# Changing an antibody's interface with a PDZ domain protein

The starting design is an antibody Fv modelled against a PDZ domain-containing protein from Flavobacteriales.

Target: MNNELPQFKVTLGIMPNYADTKDGMLIDGVSENRPAALAGIRAGDVLTRIGSCEVTEIYSYMNCLSKVNPGDELPITVLRDGEELTVNVKF

Starting design: VH: QVQLVESGGGVVQPGRSLRLSCAASGFTFSDYAMHWVRQTTGKGLEWVAIISNDGGDKYYADSVKGRLTISRDNSKNTLYLQMNSLRVEDTALYYCARALEKSPTFGQAFDIWGQGTMVTVSS VL: DIQMTQSPSTLSASVGDRVTITCRASQSIEKYLAWYQQKPGKAPNLLIYKASTLQSGVPSRFSGSGSGTEFTLTISSLQPDDFATYYCQQDLFKSTFGQGTRVEIK

Modelled complex:
């Protein structure tokens, strides 16, 4: 029986929201000088994609983030004020 | 011999400051996210803050945001909690705790706890 | 925040009894649930994580079950060392703890 916790090699530097709307994961906050803030991601954005990995809520976010390695540079898509924005994020 | 030892607690008046320390030994401190958790007399446990393994990500409970600051010095194997503008409701036994797995953040229980340091805020 | 509610608040039992403690989350936390034991004057001790995985060194009489919003800690045959307060914790993000269950000698 293997009930292992997810392992993360990187951080995006965001505070996730728990609401499961299936429409993406709301970002409650960002840490200064971490990948999200440096790429221009802000509190209030709704995270929908990390690279090719779809984010619909906190659990899929954790799954997507677990696949990222240090030094990866990936497009990240957010919704801001109802519009999609894709920014390049260096981990 | 994995160990966490808190210090720096005491009795202070409201509005004053304290700095708590947590000395870690017996494991590679810089591999783990670290937490502060507090417990009031006759009440339960309240998570206070997390700091990522490299110190770059910090998150706080709403009840302490803006007043308490978590930090770490990996060269000294020490976790800190700077406590400013203390209130009577901050009175608690403060524990440092280690996240169960080597990870920057998320999805973890606390497998190692210190014995706690008491902070009493009263006029 | 996710509220964690334990029941009962206090439980009286005898050595050898089967003890069950319930923890409910205000929204689904999947299996991100831990159980702790705490004795007076000591720090909490991790018993179970990810709802059902027993921490190393914890006796096999302890077990956990549940997922989503409802979780159970079971002690199959209570021993003298098991009289303590038990806490559940959601450990997903911005952890919250249940209010605790005190298991006392009947």
């Amino acid at each position: 029986m293997n009930n292992e916790l997810p392992q993360f090699k990187v951080t995006l530097g965001i505070m996730p929201n728990y609401a499961d709307t299936k429409d993406g994961m709301l970002i409650d906050g960002v840490s200064e000088n971490r990948p999200a803030a440096l790429a221009g991601i802000r509190a209030g954005d709704v995270l929908t994609r990390i690279g090719s990995c779809e984010v619909t809520e906190i659990y899929s976010y954790m799954n997507c983030l677990s696949k990222v390695n240090p030094g990866d540079e990936l497009p990240i898509t957010v919704l801001r004020d109802g519009e999609e924005l894709t920014v390049n994020v260096k981990f | 011999q994995v160990q966490l030892v808190e210090s720096g607690g005491g009795v202070v008046q409201p509005g004053r400051s304290l700095r708590l320390s947590c000395a870690a030994s017996g494991f590679t401190f810089s591999d783990y996210a670290m937490h502060w958790v507090r417990q009031t007399t006759g009440k339960g446990l309240e998570w206070v803050a997390i700091i990522s393994n490299d110190g770059g990500d910090k998150y706080y409970a709403d009840s302490v945001k803006g007043r308490l600051t978590i930090s770490r010095d990996n060269s000294k194997n020490t976790l800190y909690l700077q406590m400013n503008s203390l209130r009577v409701e901050d009175t608690a036994l403060y524990y440092c705790a280690r996240a169960l797995e080597k990870s920057p953040t998320f999805g973890q229980a606390f497998d190692i706890w210190g014995q706690g340091t008491m902070v009493t805020v009263s006029s | 925040d996710i509220q964690m509610t334990q029941s009962p608040s206090t439980l009286s039992a005898s050595v050898g009894d089967r003890v069950t403690i319930t923890c409910r989350a205000s929204q689904s936390i999947e299996k991100y649930l831990a159980w702790y034991q705490q004795k007076p004057g000591k720090a909490p001790n991790l018993l179970i994580y990810k709802a059902s995985t027993l921490q190393s060194g914890v006796p096999s009489r302890f077990s956990g079950s549940g997922s989503g919003t409802e979780f159970t800690l079971t002690i199959s045959s209570l021993q003298p060392d098991d009289f303590a307060t038990y806490y559940c914790q959601q450990d997903l993000f911005k952890s919250t703890f249940g209010q605790g269950t005190r298991v006392e000698i009947k």

Numbering is sequential along each chain. Heavy-chain D54 and D57 form salt bridges with target R34, while heavy-chain P104 rests on target F8 and T11. Light-chain Y32 and L92 cover target Y59 and M62, and light-chain CDR-L3 hydrogen-bonds to target Y18.

All structures and effects on binding here are computed predictions, not measurements. Each variant is built on and compared with the template, the best design so far.

## Light-chain Y32M

Problem: Can methionine replace this CDR-L1 tyrosine?

Solution: The variant ranks far lower. Tyrosine lies against target Y59 and M62, and a flexible chain may substitute poorly for its flat ring. The variant has no reliable modelled position.

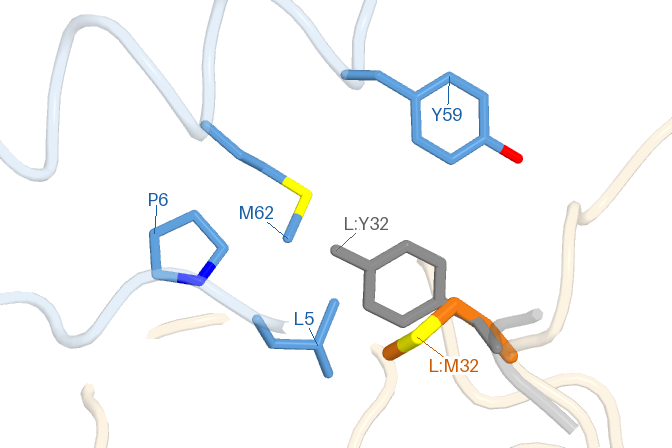
Light-chain Y32M, old side chain gray and new orange, with target Y59 and M62 in blue. Only one of the repeated predictions is pictured each time, with dashes for its possible hydrogen bonds; the text follows the consensus of the predictions, so the two can differ.

## Heavy-chain G56E and P104D

Problem: What happens when CDR-H2 and CDR-H3 each gain an acid?

Solution: The pair ranks far lower, and its placement is uncertain. Aspartate puts charge where proline met target F8 and T11, while glutamate adds bulk near target S31 and R34. Either could be responsible.

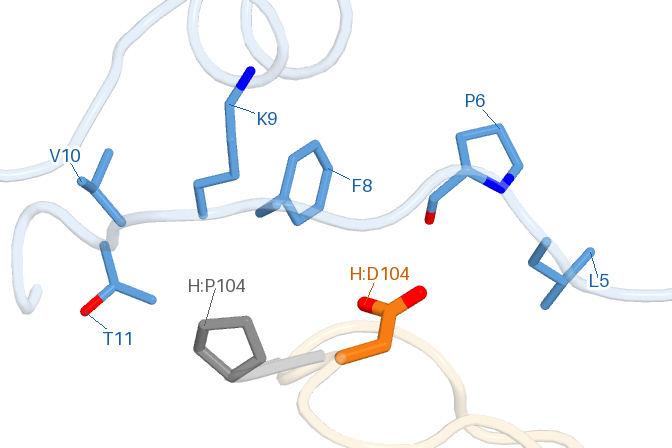
Heavy-chain P104D with target F8 and T11.

## Heavy-chain E101D and light-chain Y32I

Problem: Do smaller side chains suit these positions?

Solution: This variant ranks lower. Glutamate hydrogen-bonded to target Q7, and tyrosine covered target Y59 and M62. The replacements may lack the reach, though their contacts cannot be confidently modelled.

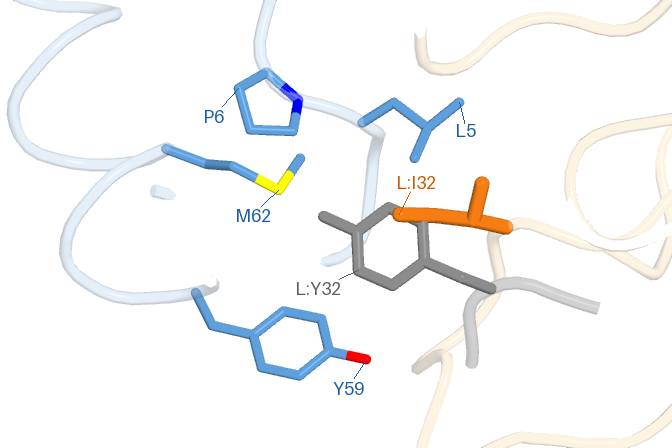
Light-chain Y32I with target Y59 and M62.

## Heavy-chain D57W and K58Y

Problem: How does CDR-H2 fare with aromatics replacing charges?

Solution: It ranks far lower, with no dependable pose. Lysine only grazed target S31, but aspartate bonded to target T11 and R34. Tryptophan cannot keep that salt bridge, a plausible cost.

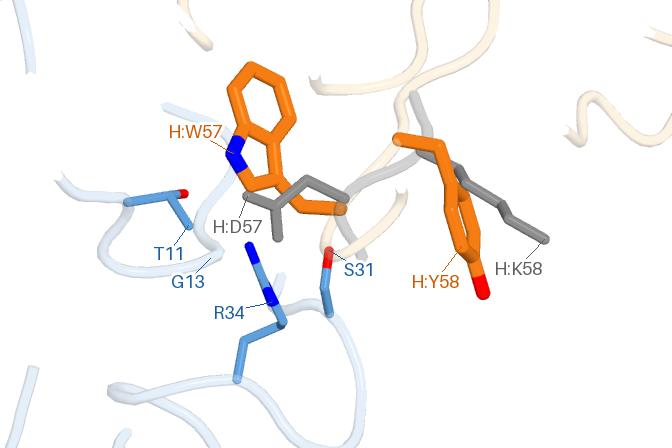
Heavy-chain D57W and K58Y laid onto the template's pose, with target T11, S31 and R34.

## Heavy-chain F106Y

Problem: What does adding a hydroxyl to this CDR-H3 ring do?

Solution: The variant ranks higher and becomes the template. Phenylalanine merely brushed target F8, P16 and M62, whereas tyrosine settles against F8. Closer aromatic packing probably helps, and light-chain K50 also gains a hydrogen bond to the target N3 backbone.

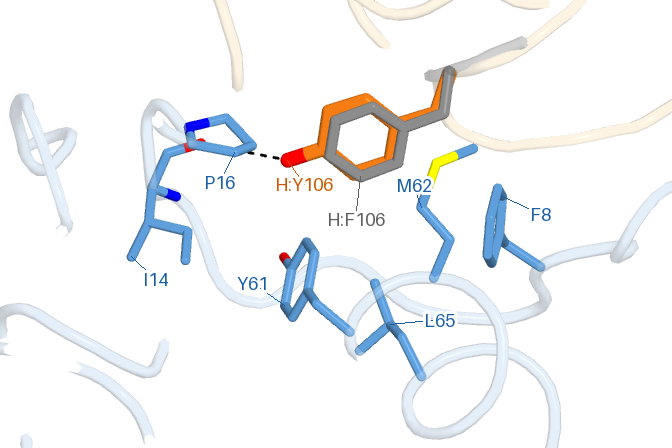
Heavy-chain F106Y with target F8, P16 and M62.

## Heavy-chain Y59F and E101N

Problem: What follows from removing a CDR-H2 hydroxyl and a CDR-H3 charge?

Solution: The result ranks lower. Phenylalanine still touches target I14 and M15 but cannot hydrogen-bond to the I14 backbone. Asparagine trades the bond to target Q7 for contact with L5. Here, new packing may not repay the lost bonds.

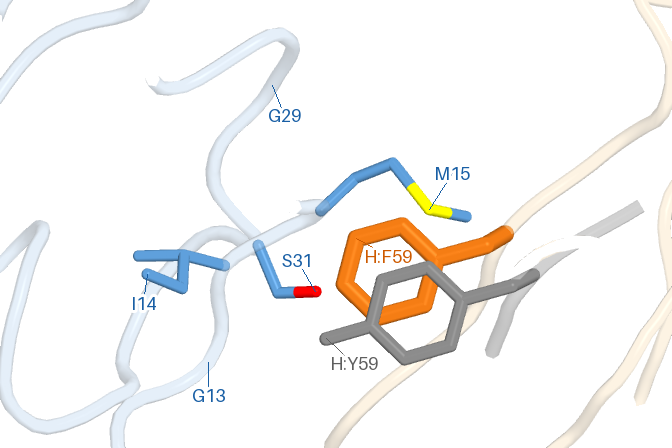
Heavy-chain Y59F with target I14 and M15.

## Heavy-chain G56M and K102S, light-chain K50R

Problem: How do these changes in CDR-H2, CDR-H3 and CDR-L2 combine?

Solution: Together they rank far lower. Methionine presses on target R34, perhaps displacing it, since its salt bridge with heavy-chain D54 disappears. Heavy-chain E101 also loses its bond to target Q7. Arginine stays beside target N3 and L5, and heavy-chain position 102 makes no lasting contact either way.

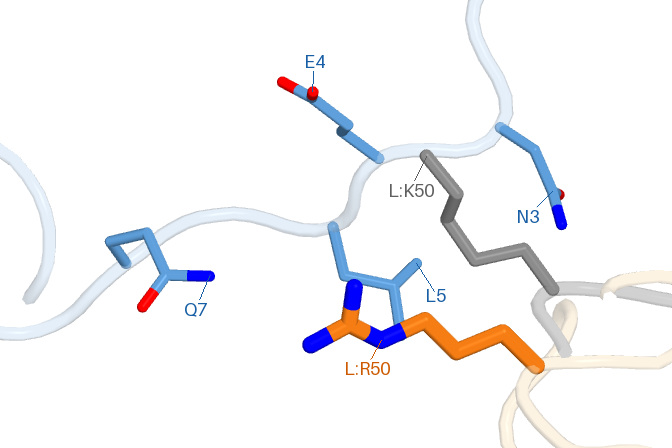
Light-chain K50R with target N3 and L5.

## Heavy-chain E101N and light-chain E30R

Problem: What if one glutamate turns neutral and another positive?

Solution: The variant ranks far lower. Asparagine gives up the bond to target Q7, while arginine simply keeps glutamate's contact with target Y59. Heavy-chain P104 leaves target K9 and V10, suggesting a less snug CDR-H3.

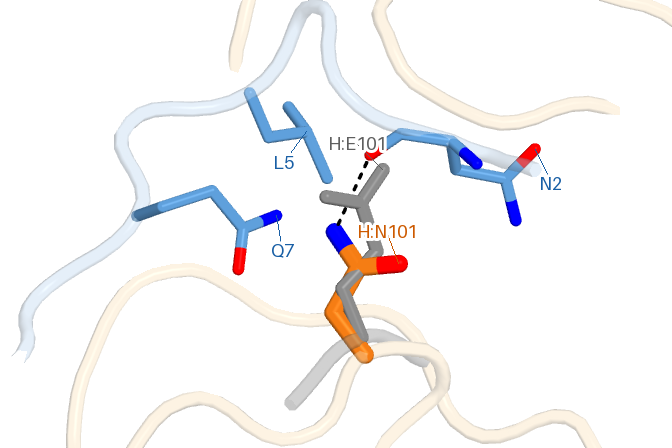
Heavy-chain E101N with target L5 and Q7.

## Heavy-chain Y106D, light-chain I29V and K31R

Problem: Can an acid in CDR-H3 accompany conservative CDR-L1 changes?

Solution: This combination ranks far lower and cannot be placed reliably. The original light-chain residues only skimmed target Y59 and N3, so losing the ring against target F8 is the likeliest cause, though it is not isolated.

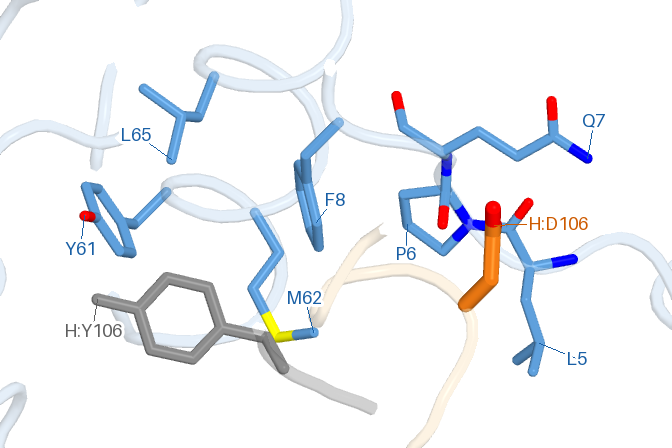
Heavy-chain Y106D laid onto the template's pose, with target P6 and F8.

## Heavy-chain Q108G, light-chain E30R and Q90L

Problem: What comes of replacing two glutamines alongside the CDR-L1 charge reversal?

Solution: The variant ranks higher, and all three changes carry forward. Leucine packs against target Y18, which glutamine hardly reached, and arginine stays on target Y59. Glycine may let CDR-H3 adjust, as heavy-chain E101 now meets target L5. No change can take sole credit.

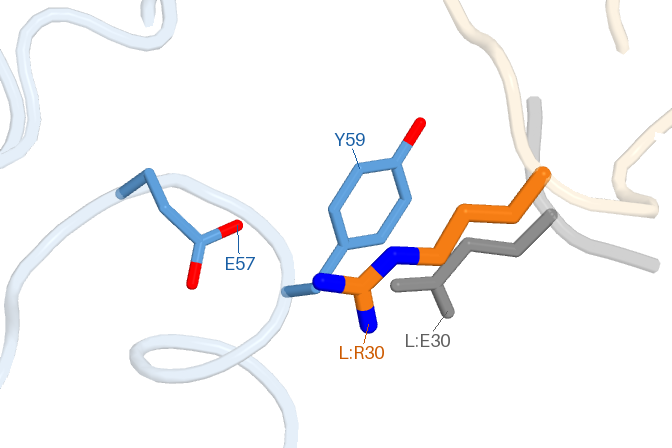
Light-chain E30R with target E57 and Y59.

## Heavy-chain E101N and A109P

Problem: How does the CDR-H3 asparagine fare with a nearby proline?

Solution: This pair ranks higher and joins the template. Asparagine hydrogen-bonds to the target P6 backbone, replacing glutamate's bond to Q7. Proline reaches target L5, where alanine had no steady contact, and light-chain Y49 joins it. Proline may shape the loop to suit asparagine, which earlier appeared in lower-ranking combinations.

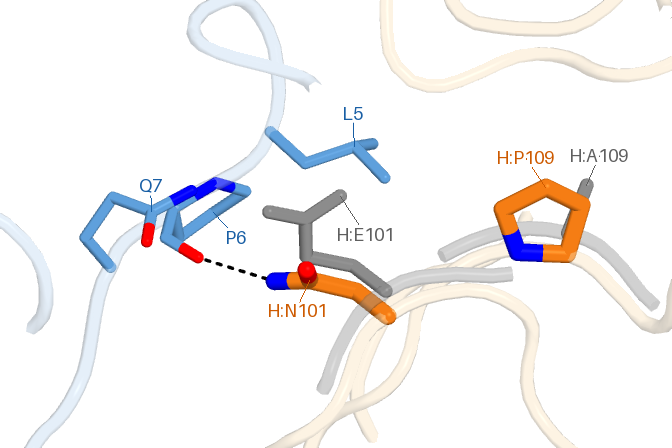
Heavy-chain E101N and A109P with target L5, P6 and Q7.

## Heavy-chain Y59S and light-chain F93Y

Problem: What if CDR-H2 sheds a ring while CDR-L3 gains a hydroxyl?

Solution: The design ranks lower. Serine abandons the packing on target I14 and M15 and the bonds to G13, I14 and S31. Light-chain Y93 loses target F8, M15 and the backbone bond to Y18. Both changes plausibly leave target M15 less covered.

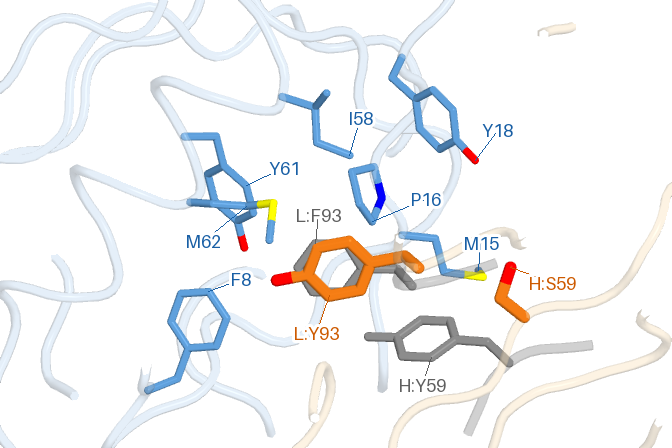
Light-chain F93Y and heavy-chain Y59S with target M15, P16 and Y18.

## Heavy-chain Y59F and light-chain F93M

Problem: How do nonpolar replacements fare at the same positions?

Solution: They rank higher, and both are kept. Phenylalanine forgoes tyrosine's hydrogen bonds but packs more broadly, across target G13, I14, M15, G29 and V30. Methionine touches less than the old ring yet retains target M15, P16 and the backbone bond to Y18. Light-chain R30 gains a salt bridge with target E57. Since Y59F earlier ranked lower alongside E101N, context appears to matter.

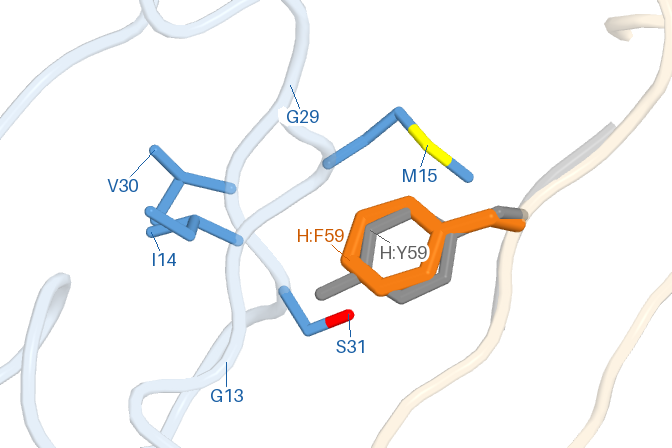
Heavy-chain Y59F with target I14, M15, G29 and V30.

## Heavy-chain G107L and light-chain R30S

Problem: What results from enlarging a CDR-H3 residue and shrinking one in CDR-L1?

Solution: The variant ranks far lower. Leucine reaches target F8, but heavy-chain Y106 loses target P6. Serine keeps target Y59 while forfeiting the E57 salt bridge. Lost charge pairing, a crowded loop or both could explain this.

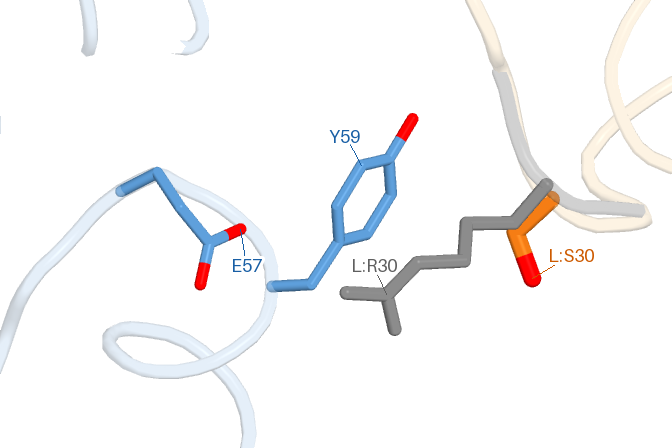
Light-chain R30S with target E57 and Y59.

## Heavy-chain S52N and S103D, light-chain L92F

Problem: Do larger side chains suit these three loops?

Solution: The trio ranks far lower. Phenylalanine keeps target Y18 and Y59 but loses leucine's contact with M62. Aspartate meets nonpolar target F8, and asparagine finds no steady partner. Heavy-chain P104 leaves target F8 and heavy-chain D54 loses target R34, apparently outweighing new CDR-H3 packing.

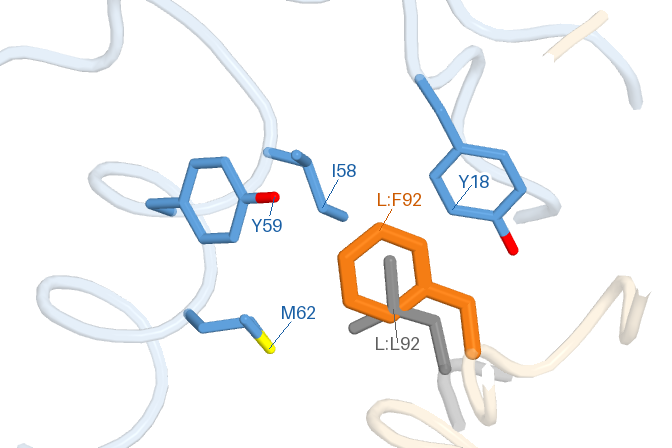
Light-chain L92F with target Y18, Y59 and M62.

## Heavy-chain S52E, light-chain K50I and M93Y

Problem: What happens with an added acid, a removed lysine and a new ring?

Solution: This variant ranks lower. Isoleucine retains target L5 but loses N3 and the E4 backbone bond. Tyrosine adds packing, while its backbone bond to target Y18 passes to light-chain L92. Glutamate only grazes target T11. The salt bridges of heavy-chain D54 and light-chain R30 vanish, probably contributing.

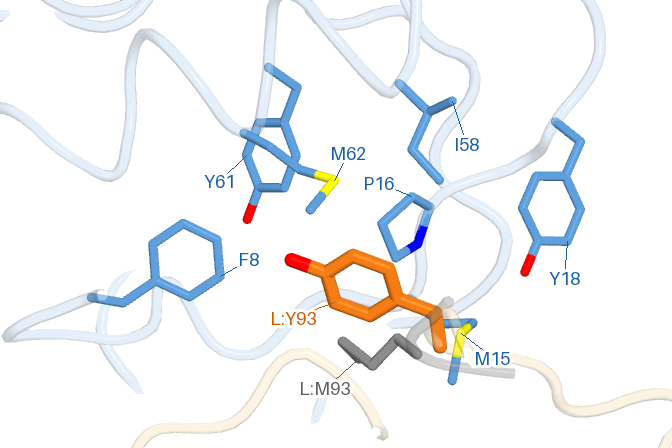
Light-chain M93Y with target M15, P16, I58 and M62.

## What this target wants

The best design comes from the Y59F and F93M variant and ranks far higher than the start, with a confidently predicted interface. It carries heavy-chain Y59F, E101N, F106Y, Q108G and A109P, plus light-chain E30R, Q90L and F93M.

Final design: VH: QVQLVESGGGVVQPGRSLRLSCAASGFTFSDYAMHWVRQTTGKGLEWVAIISNDGGDKFYADSVKGRLTISRDNSKNTLYLQMNSLRVEDTALYYCARALNKSPTYGGPFDIWGQGTMVTVSS VL: DIQMTQSPSTLSASVGDRVTITCRASQSIRKYLAWYQQKPGKAPNLLIYKASTLQSGVPSRFSGSGSGTEFTLTISSLQPDDFATYYCQLDLMKSTFGQGTRVEIK

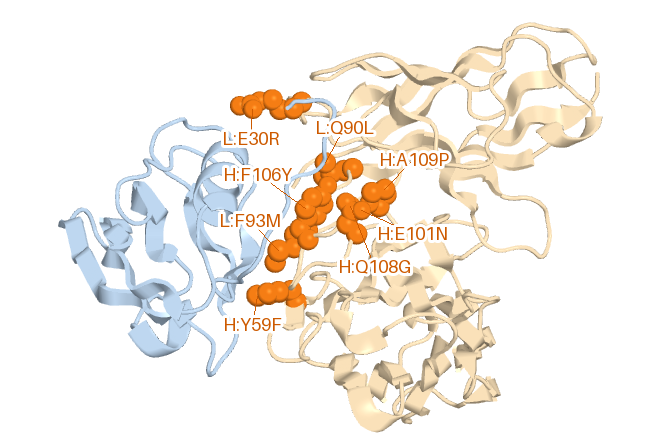
The final complex, target pale blue and binder pale orange, with changed side chains as orange spheres.

The predictions favor matched charges: acids at heavy-chain 54 and 57 for target R34, and arginine at light-chain 30 for target E57. Light-chain K50 supplies a hydrogen-bond donor for the target's N-terminal backbone.

They also favor closely fitted nonpolar and aromatic surfaces. Heavy-chain P104 and Y106 cover target F8, while heavy-chain F59 and light-chain M93 share target M15. Light-chain Y32 and L92 meet target Y59 and M62, and light-chain L90 and the CDR-L3 backbone hold target Y18. Among the gains, only heavy-chain F106Y is isolated.

The predictions discourage removing the rings at light-chain 32 or heavy-chain 59 and 106, enlarging heavy-chain G56 or G107, placing acids beside target F8, and putting tyrosine at light-chain 93. Most of these cautions rest on combined changes, so each may depend on its neighbours.